Designing a minibinder against an Actinomycetota solute-binding protein

The surface this binder covers combines a hydrophobic patch on the target's helices, an exposed strand edge beside it, and a rim of polar loops. The target is a solute-binding protein family 3/N-terminal domain-containing protein from Actinomycetota, possibly a single domain of it.

Target sequence: MSALDSLKGDMDPLTKRIVFTAIFTSELEKEGCSPVAAGDYAVELYTSGEYKAAGVDVIAPSGEAQKVLRQLGFTKNGDAWVNSDIDMTVRIVDESLGDEQLKRVNQIDVSGASVYLLGLEDTVLAKLRDFAFEHEVAASTWAQELVEAHPGEIDWMYLKANAEKEVMVALEGLIGELGIEEDDDDMFKAKY

Starting binder, 83 residues: MRREFEDDDDEGEDRYRFTFDIQASPGGYPVWVRVQDSSGKVHRLIIFFDDRDDDDDDDDDELSIEEILEEAKARVREYLARR

Backbone model:
């Protein structure tokens, strides 16, 4: 139980998730791959903890990820992996990323260790999909918070190119809420 | 608490834009760092500051926000130098 011993004490839940993710990344890299923080956990990381995730959502090859999770004392419970000793829940939400998503993955340095994070635009798209397909009304607010927290970082052409028809409606709504003026051919200069 | 500033590298050739977001939490202060260089590349760090290794009642032993920011800047500069 050596790698996770520091997480058994009383610790801020967000701090615990970040430290766990760094450990999980280190262990999974011994298997030749890396987890990428995704889903609501990525929103939590991009908003400096203002969004509250329920657990660690990652994109990773499930075979290798499950092997490492078992070695770290996790057991499968439904769609999640649970370690009650450290009050931690992990979900493997996808197996892999496409080439353009991989290029946009951000690396976070956590005291010299690495945590990989789904790209900002792909995280915004995920929240817009939650709004458009799952009818999660708050998701559009968090998509807006993601953009506002990272001024100048959004590639708006990428968002438009990767938004499904229903998501494009949500994306146009977000652009309107931010007060971005669109002209033809994506030549606008957005504050965001 | 968010603090933003610009600073040069040691050679004075690049201007970095720093965004530090400090949030209080039980047992310490995570400092969220976004550093944008002149080419537009963004570096992200999370630096944890414990309250102290051997905290006592002396107020002079606690880190002020300014001390946390100065130490965080130093760690970011060290990080950038290794890259």
């Amino acid at each position: 139980m050596s790698a996770l011993d520091s997480l058994k004490g009383d610790m801020d839940p967000l701090t615990k998730r970040i430290v766990f993710t760094a450990i999980f990344t280190s262990e999974l890299e011994k298997e030749g791959c890396s987890p990428v923080a995704a889903g609501d956990y990525a929103v939590e990381l991009y908003t400096s903890g203002e969004y509250k995730a329920a657990g660690v959502d990652v994109i990773a090859p499930s075979g290798e990820a499950q092997k490492v999770l078992r070695q770290l004392g996790f057991t499968k419970n439904g769609d999640a992996w649970v370690n009650s000793d450290i009050d931690m829940t992990v979900r493997i939400v996808d197996e892999s990323l496409g080439d353009e998503q991989l290029k946009r993955v951000n690396q976070i340095d956590v005291s010299g260790a690495s945590v990989y994070l789904l790209g900002l635009e792909d995280t915004v798209l995920a929240k817009l999909r939650d709004f458009a397909f799952e009818h999660e009304v708050a998701a559009s607010t968090w998509a807006q918070e993601l953009v506002e927290a990272h001024p100048g970082e959004i590639d708006w052409m990428y968002l438009k190119a990767n938004a499904e028809k229903e998501v494009m409606v949500a994306l146009e709504g977000l652009i309107g809420e931010l007060g971005i003026e669109e002209d033809d051919d994506d030549m606008f200069k957005a504050k965001y | 608490m968010r603090r933003e500033f610009e600073d040069d590298d040691d050679e004075g050739e690049d201007r970095y834009r720093f965004t530090f977001d400090i949030q209080a939490s039980p047992g310490g202060y995570p400092v969220w760092v976004r550093v944008q260089d002149s080419s537009g590349k963004v570096h992200r760090l999370i630096i944890f500051f414990d309250d102290r290794d051997d905290d006592d009642d002396d107020d002079d032993d606690e880190l002020s926000i300014e001390e946390i920011l100065e130490e965080a800047k130093a760690r970011v500069r060290e990080y950038l130098a290794r890259r």

The structures and outcomes here, however plausible, are computational predictions and have not been measured. At the start, the binder's fourth strand pairs with the target's strand at Asp109, while binder Trp32, Ile46 and Phe48 cover the patch around target Ile18. Each variant is compared with the template, the best design up to that point.

1. Binder Leu45 goes to Phe and Ile46 to Glu. Leu45 rests against target Asp109, while Ile46 touches target Ile18, Ile108 and Val110 and makes a backbone hydrogen bond with Asp109. The pair is strongly disfavored by the calculation, which finds no reliable binding arrangement. Burying a carboxylate among hydrophobic side chains is a likely cost, though the two substitutions cannot be separated.

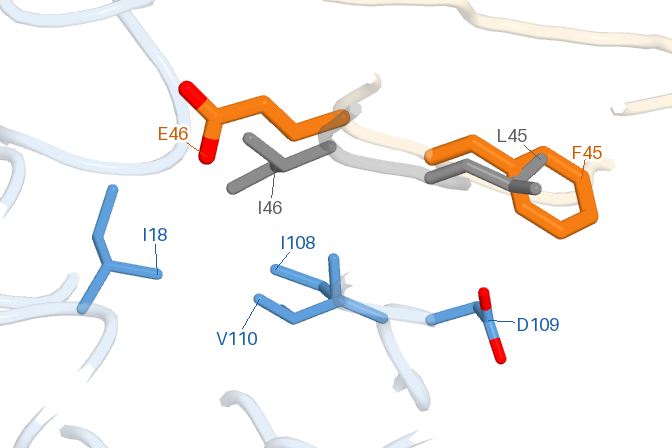
Ile46 to Glu and Leu45 to Phe, laid onto the template's pose near target Ile18, Ile108, Asp109 and Val110, with old side chains gray, new ones orange and target residues blue. Throughout, dashed lines are the polar contacts of just the one model drawn; some don't hold up in repeat predictions, and the text doesn't count them.

2. Binder Trp32, on the third strand, lies against target Leu14, Ile18, Leu45 and Ser48, and here becomes Phe. The calculation favors this variant, which becomes the template. Phe32 keeps these neighbors except Ile18, and binder Asp21 and Arg44 gain packing against target Ser48 and Asn106, respectively. The smaller ring may let the binder's sheet settle more closely.

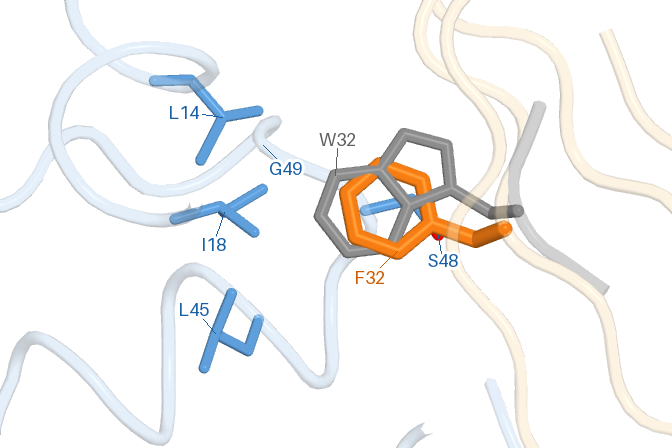
Trp32 to Phe, with target Leu14, Ile18, Leu45 and Ser48.

3. The substitution is Arg44 to Phe. This binder arginine touches target Asn106 and Ile108, pairs with the Asp109 backbone and forms a salt bridge with Glu153. The calculation is about indifferent, so Arg stays. Phe44 retains the backbone pairing and packs against target Tyr46, Ile108 and Leu117, which plausibly offsets the missing salt bridge.

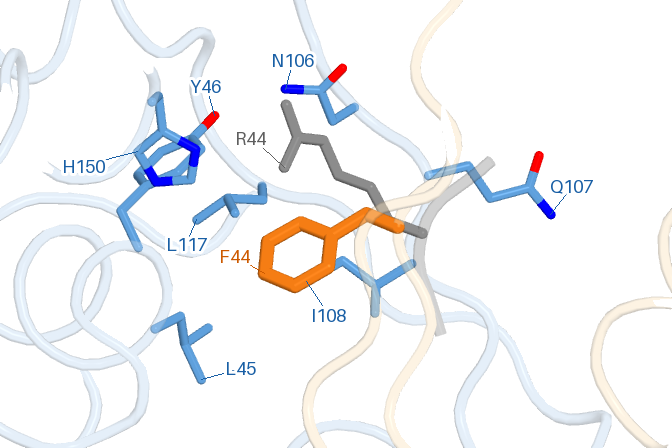
Arg44 to Phe, with target Tyr46, Asn106, Ile108 and Leu117.

4. Binder Asp21, which touches and hydrogen-bonds to target Ser48, changes to Asn. The computed result is essentially level, and the template is unchanged. Asn21 still touches Ser48 without the hydrogen bond, suggesting that neither that bond nor the charge matters much.

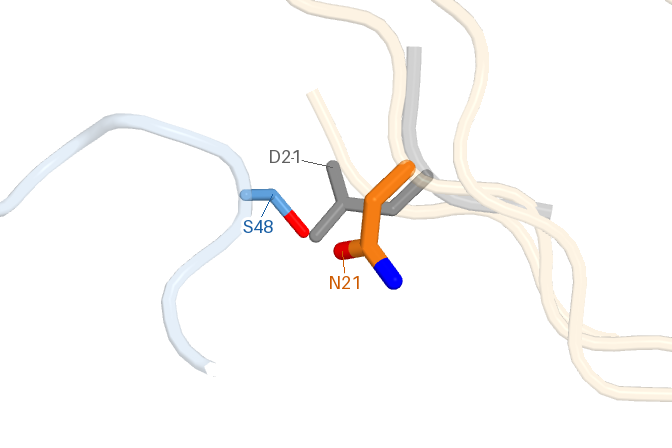
Asp21 to Asn, beside target Ser48.

5. Binder Arg44 goes to Leu and Phe48 to Arg. Arg44 lies along the target's strand and reaches Glu153, while Phe48 covers target Thr15, Ile18, Val19 and Val110. This variant is heavily disfavored. Leu44 retains only Ile108, losing the salt bridge and backbone pairing. Arg48 leaves Ile18 and Val110, and new backbone bonds to target Ser111 suggest that the strand has shifted. Either substitution could be responsible.

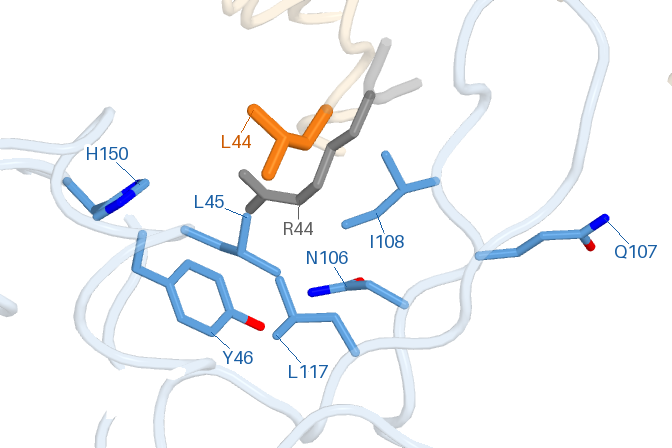
Arg44 to Leu, with target Tyr46, Asn106, Ile108 and Leu117.

6. Binder Phe32, seated against target Leu14, Leu45 and Ser48, is replaced by Lys. The calculation disfavors this by a wide margin, and no dependable complex emerges. A flexible, charged chain is probably a poor substitute for a flat ring against the leucines.

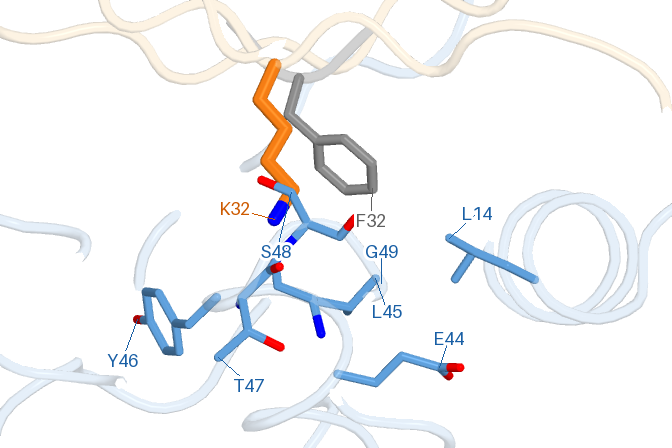
Phe32 to Lys, laid onto the template's pose near target Leu14, Leu45 and Ser48.

7. Arg44 to Ile alters the binder residue that contacts target Asn106, Ile108, Asp109 and Glu153. The variant is disfavored. Ile44 keeps the strand contacts but loses the salt bridge, and binder Arg34 no longer packs against Glu153. Unlike Phe, Ile does not reach target Tyr46 or Leu117, so it seems to offer nothing in exchange.

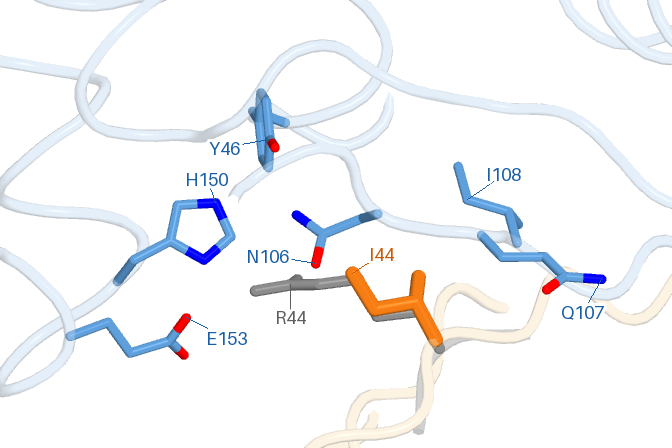
Arg44 to Ile, with target Asn106, Ile108 and Glu153.

8. Binder Leu45, which leans on target Asp109, becomes Arg. The calculation disfavors the substitution. Arg45 does form a salt bridge with Asp109, but binder Tyr79 loses its contact there. An exposed ion pair competes with water and may be worth less than the packing it displaces.

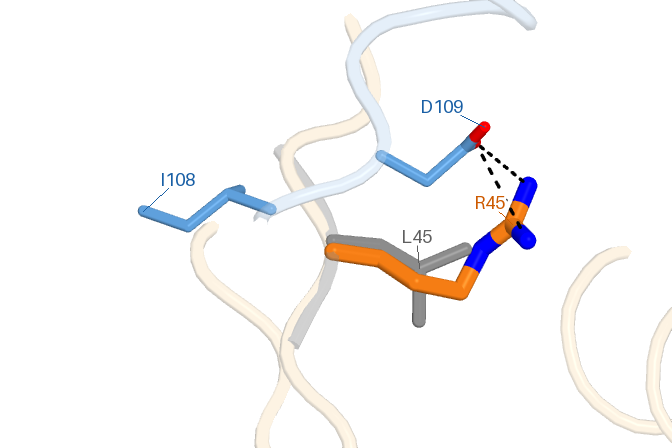
Leu45 to Arg, beside target Ile108 and Asp109.

9. Phe32 to Val changes the binder side chain facing target Leu14, Leu45 and Ser48. It is strongly disfavored, with no trustworthy placement of the binder. Val is hydrophobic but presumably too short to fill the space. Together with the Lys result, this points to a need for an aromatic ring.

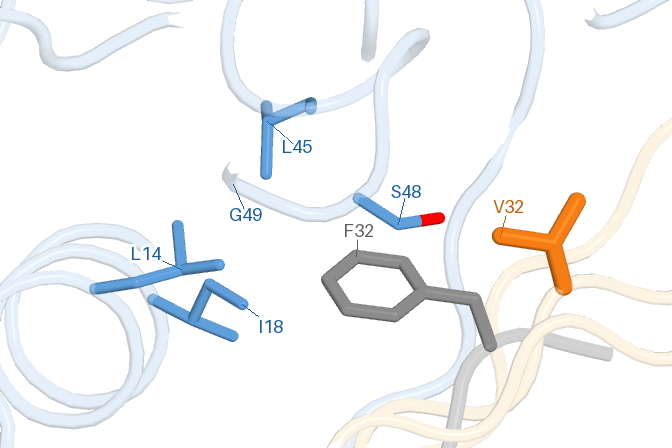
Phe32 to Val, with target Leu14, Ile18, Leu45 and Ser48.

10. On the binder's helix, Tyr79 packs against target Asp109 and is changed to Trp. This is favored by the calculation and is carried forward. Trp79 only grazes Asp109, binder Pro30 gains contact with target Leu14, and binder Arg34 loses its packing on Glu153. These contacts do not clearly explain the gain.

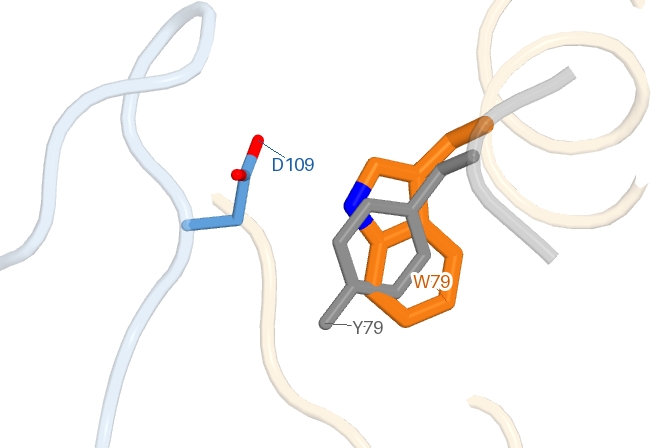
Tyr79 to Trp, beside target Asp109.

11. Binder Gln23 goes to Leu and Arg44 to Val. Gln23 now lies against target Gly49, while Arg44 holds its strand contacts and its salt bridge to Glu153. The combination is sharply disfavored, and the binder finds no convincing position. Val may share the short reach of Ile, and Leu may suit the polar loop poorly, but neither is tested alone.

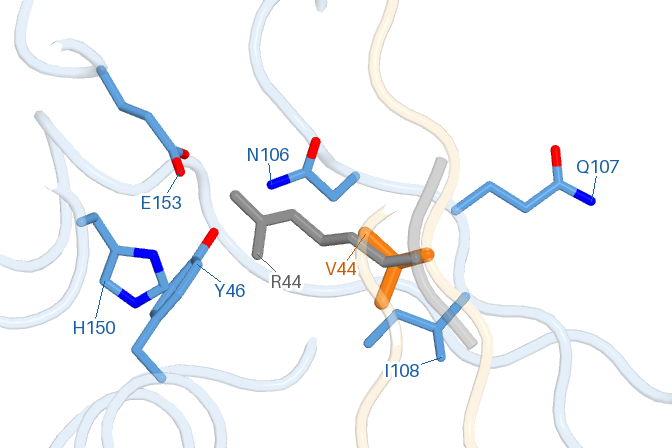
Arg44 to Val, with target Asn106, Ile108 and Glu153.

12. Binder Ser25 goes to Val and Arg44 to Met. Ser25 hydrogen-bonds to target Asp12, and Arg44 spans Asn106, Ile108, Asp109 and Glu153. The calculation favors the pair, and both enter the template. Val25 packs against Asp12, while Met44 gives up the salt bridge, keeps the strand contacts and adds target Leu117. Nonpolar packing may compensate for the lost polar bonds, but the credit belongs to the pair.

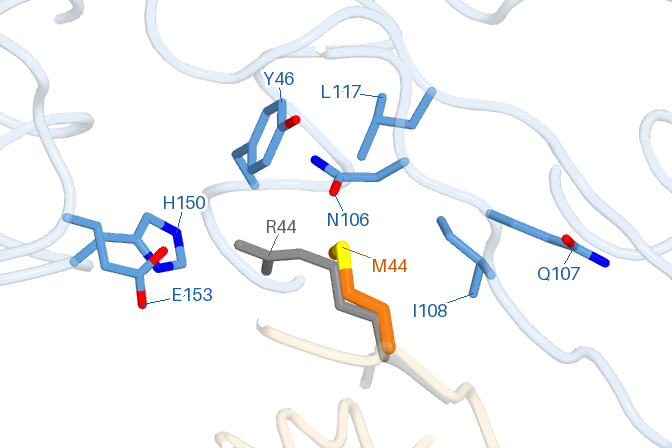
Arg44 to Met, with target Asn106, Ile108, Leu117 and Glu153.

13. Binder Gly28, at the start of the third strand, has no persistent contact with the target and becomes Asn. The variant is strongly disfavored. Asn28 merely brushes target Thr15, which explains little. The backbone may need glycine's freedom here, or there may be no room for a side chain.

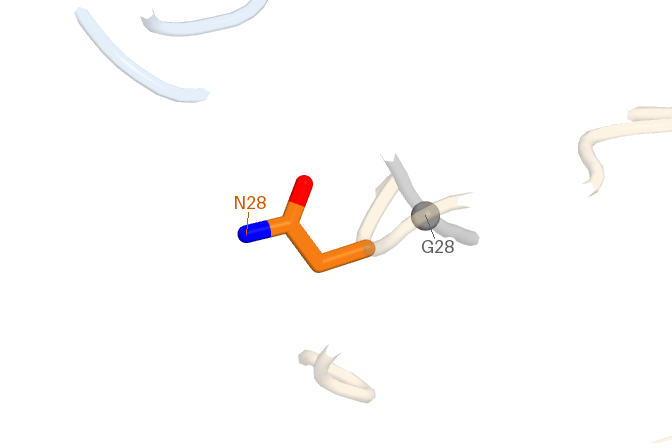
Gly28 to Asn, with no target residue close enough to be drawn.

14. Binder Asp21 goes to Glu and Gly27 to Asp. Asp21 hydrogen-bonds to target Ser48, whereas Gly27 sits in a loop without a lasting target contact. The calculation disfavors this variant. Glu21 touches Ser48 without the bond, Asp27 bonds to the backbone of target Asp12, and binder Arg2 loses a hydrogen bond to the backbone of target Ala149. Bringing two aspartates together may be costly, though neither substitution is isolated.

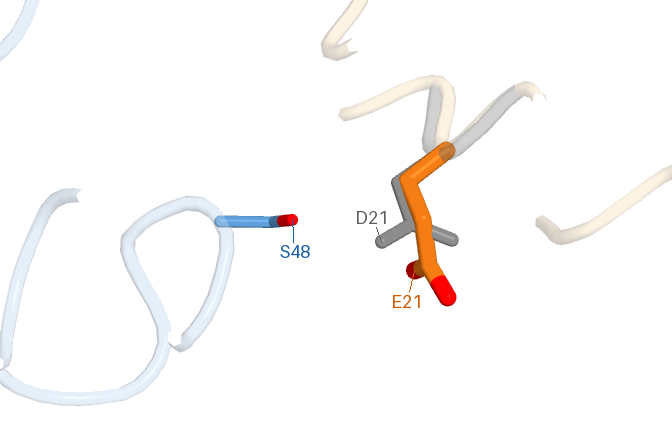
Asp21 to Glu, beside target Ser48.

15. Binder Met44 returns to Arg, and Glu62 goes to Pro. Met44 contacts target Asn106, Ile108, Asp109 and Leu117, while Glu62 makes no regular target contact. The calculation shows no real preference, and the template stands. Arg44 trades Leu117 for target Tyr46, a hydrogen bond to His150 and the Glu153 salt bridge, and Pro62 stays off the interface. Unless Pro62 masks a difference, Arg and Met serve about equally, hinting that Val25 contributed to the earlier gain.

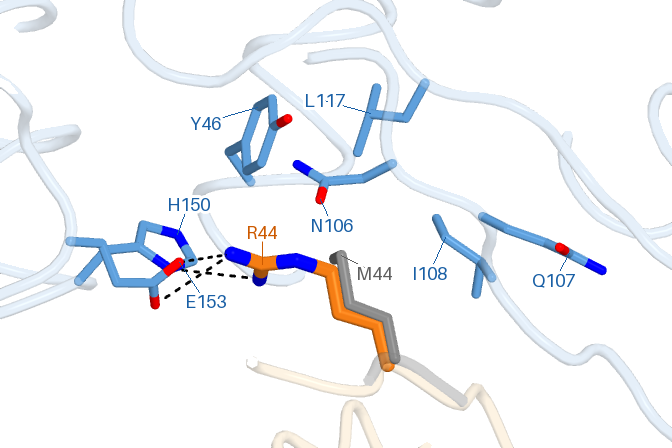
Met44 to Arg, with target Tyr46, Ile108, Leu117, His150 and Glu153.

16. Binder Val42, only just in contact with target Glu153, changes to Ile. The variant is neither favored nor disfavored and is not kept. Ile42 packs against Glu153, but the extra contact with a charged rim residue apparently adds little.

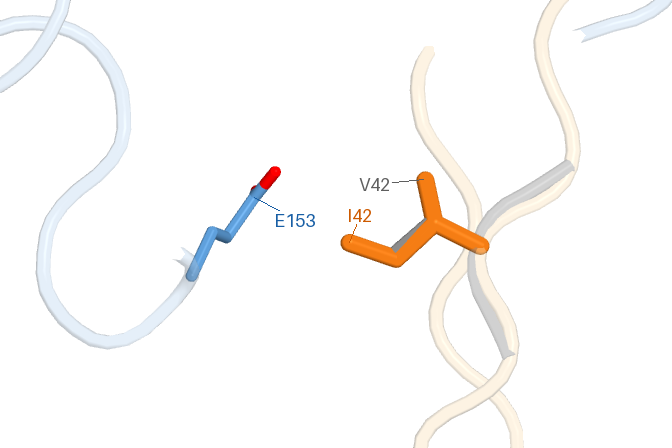
Val42 to Ile, beside target Glu153.

The best design overall is variant 12, carrying Ser25 to Val, Trp32 to Phe, Arg44 to Met and Tyr79 to Trp. The calculation strongly favors it over the start and is confident of its interface.

Final binder sequence: MRREFEDDDDEGEDRYRFTFDIQAVPGGYPVFVRVQDSSGKVHMLIIFFDDRDDDDDDDDDELSIEEILEEAKARVREWLARR

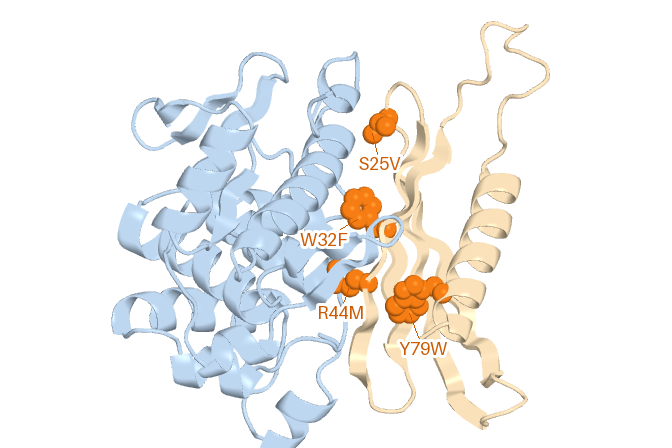
The whole final complex, with the target pale blue, the binder pale orange and side chains that differ from the start as orange spheres.

For this target, the predictions favor a strand whose backbone pairs with Asp109 through binder positions 44 and 46, alongside hydrophobic cover for the helical patch. Position 32 needs an aromatic ring, preferably Phe, against target Leu14, Ile18 and Leu45. Binder Ile46 and Phe48 complete that cover, though each was replaced only as part of a pair. Position 44 suits a side chain with reach: Met or Phe extending to target Leu117, or Arg extending to Glu153. Around the edges, the favored design has Val25 by target Asp12 and Leu45 and Trp79 by target Asp109, while Asn at 21 and Ile at 42 make little predicted difference. The predictions argue against charges on the hydrophobic patch, short branched residues at 32 or 44, Arg at 45, and replacing Gly28 with Asn.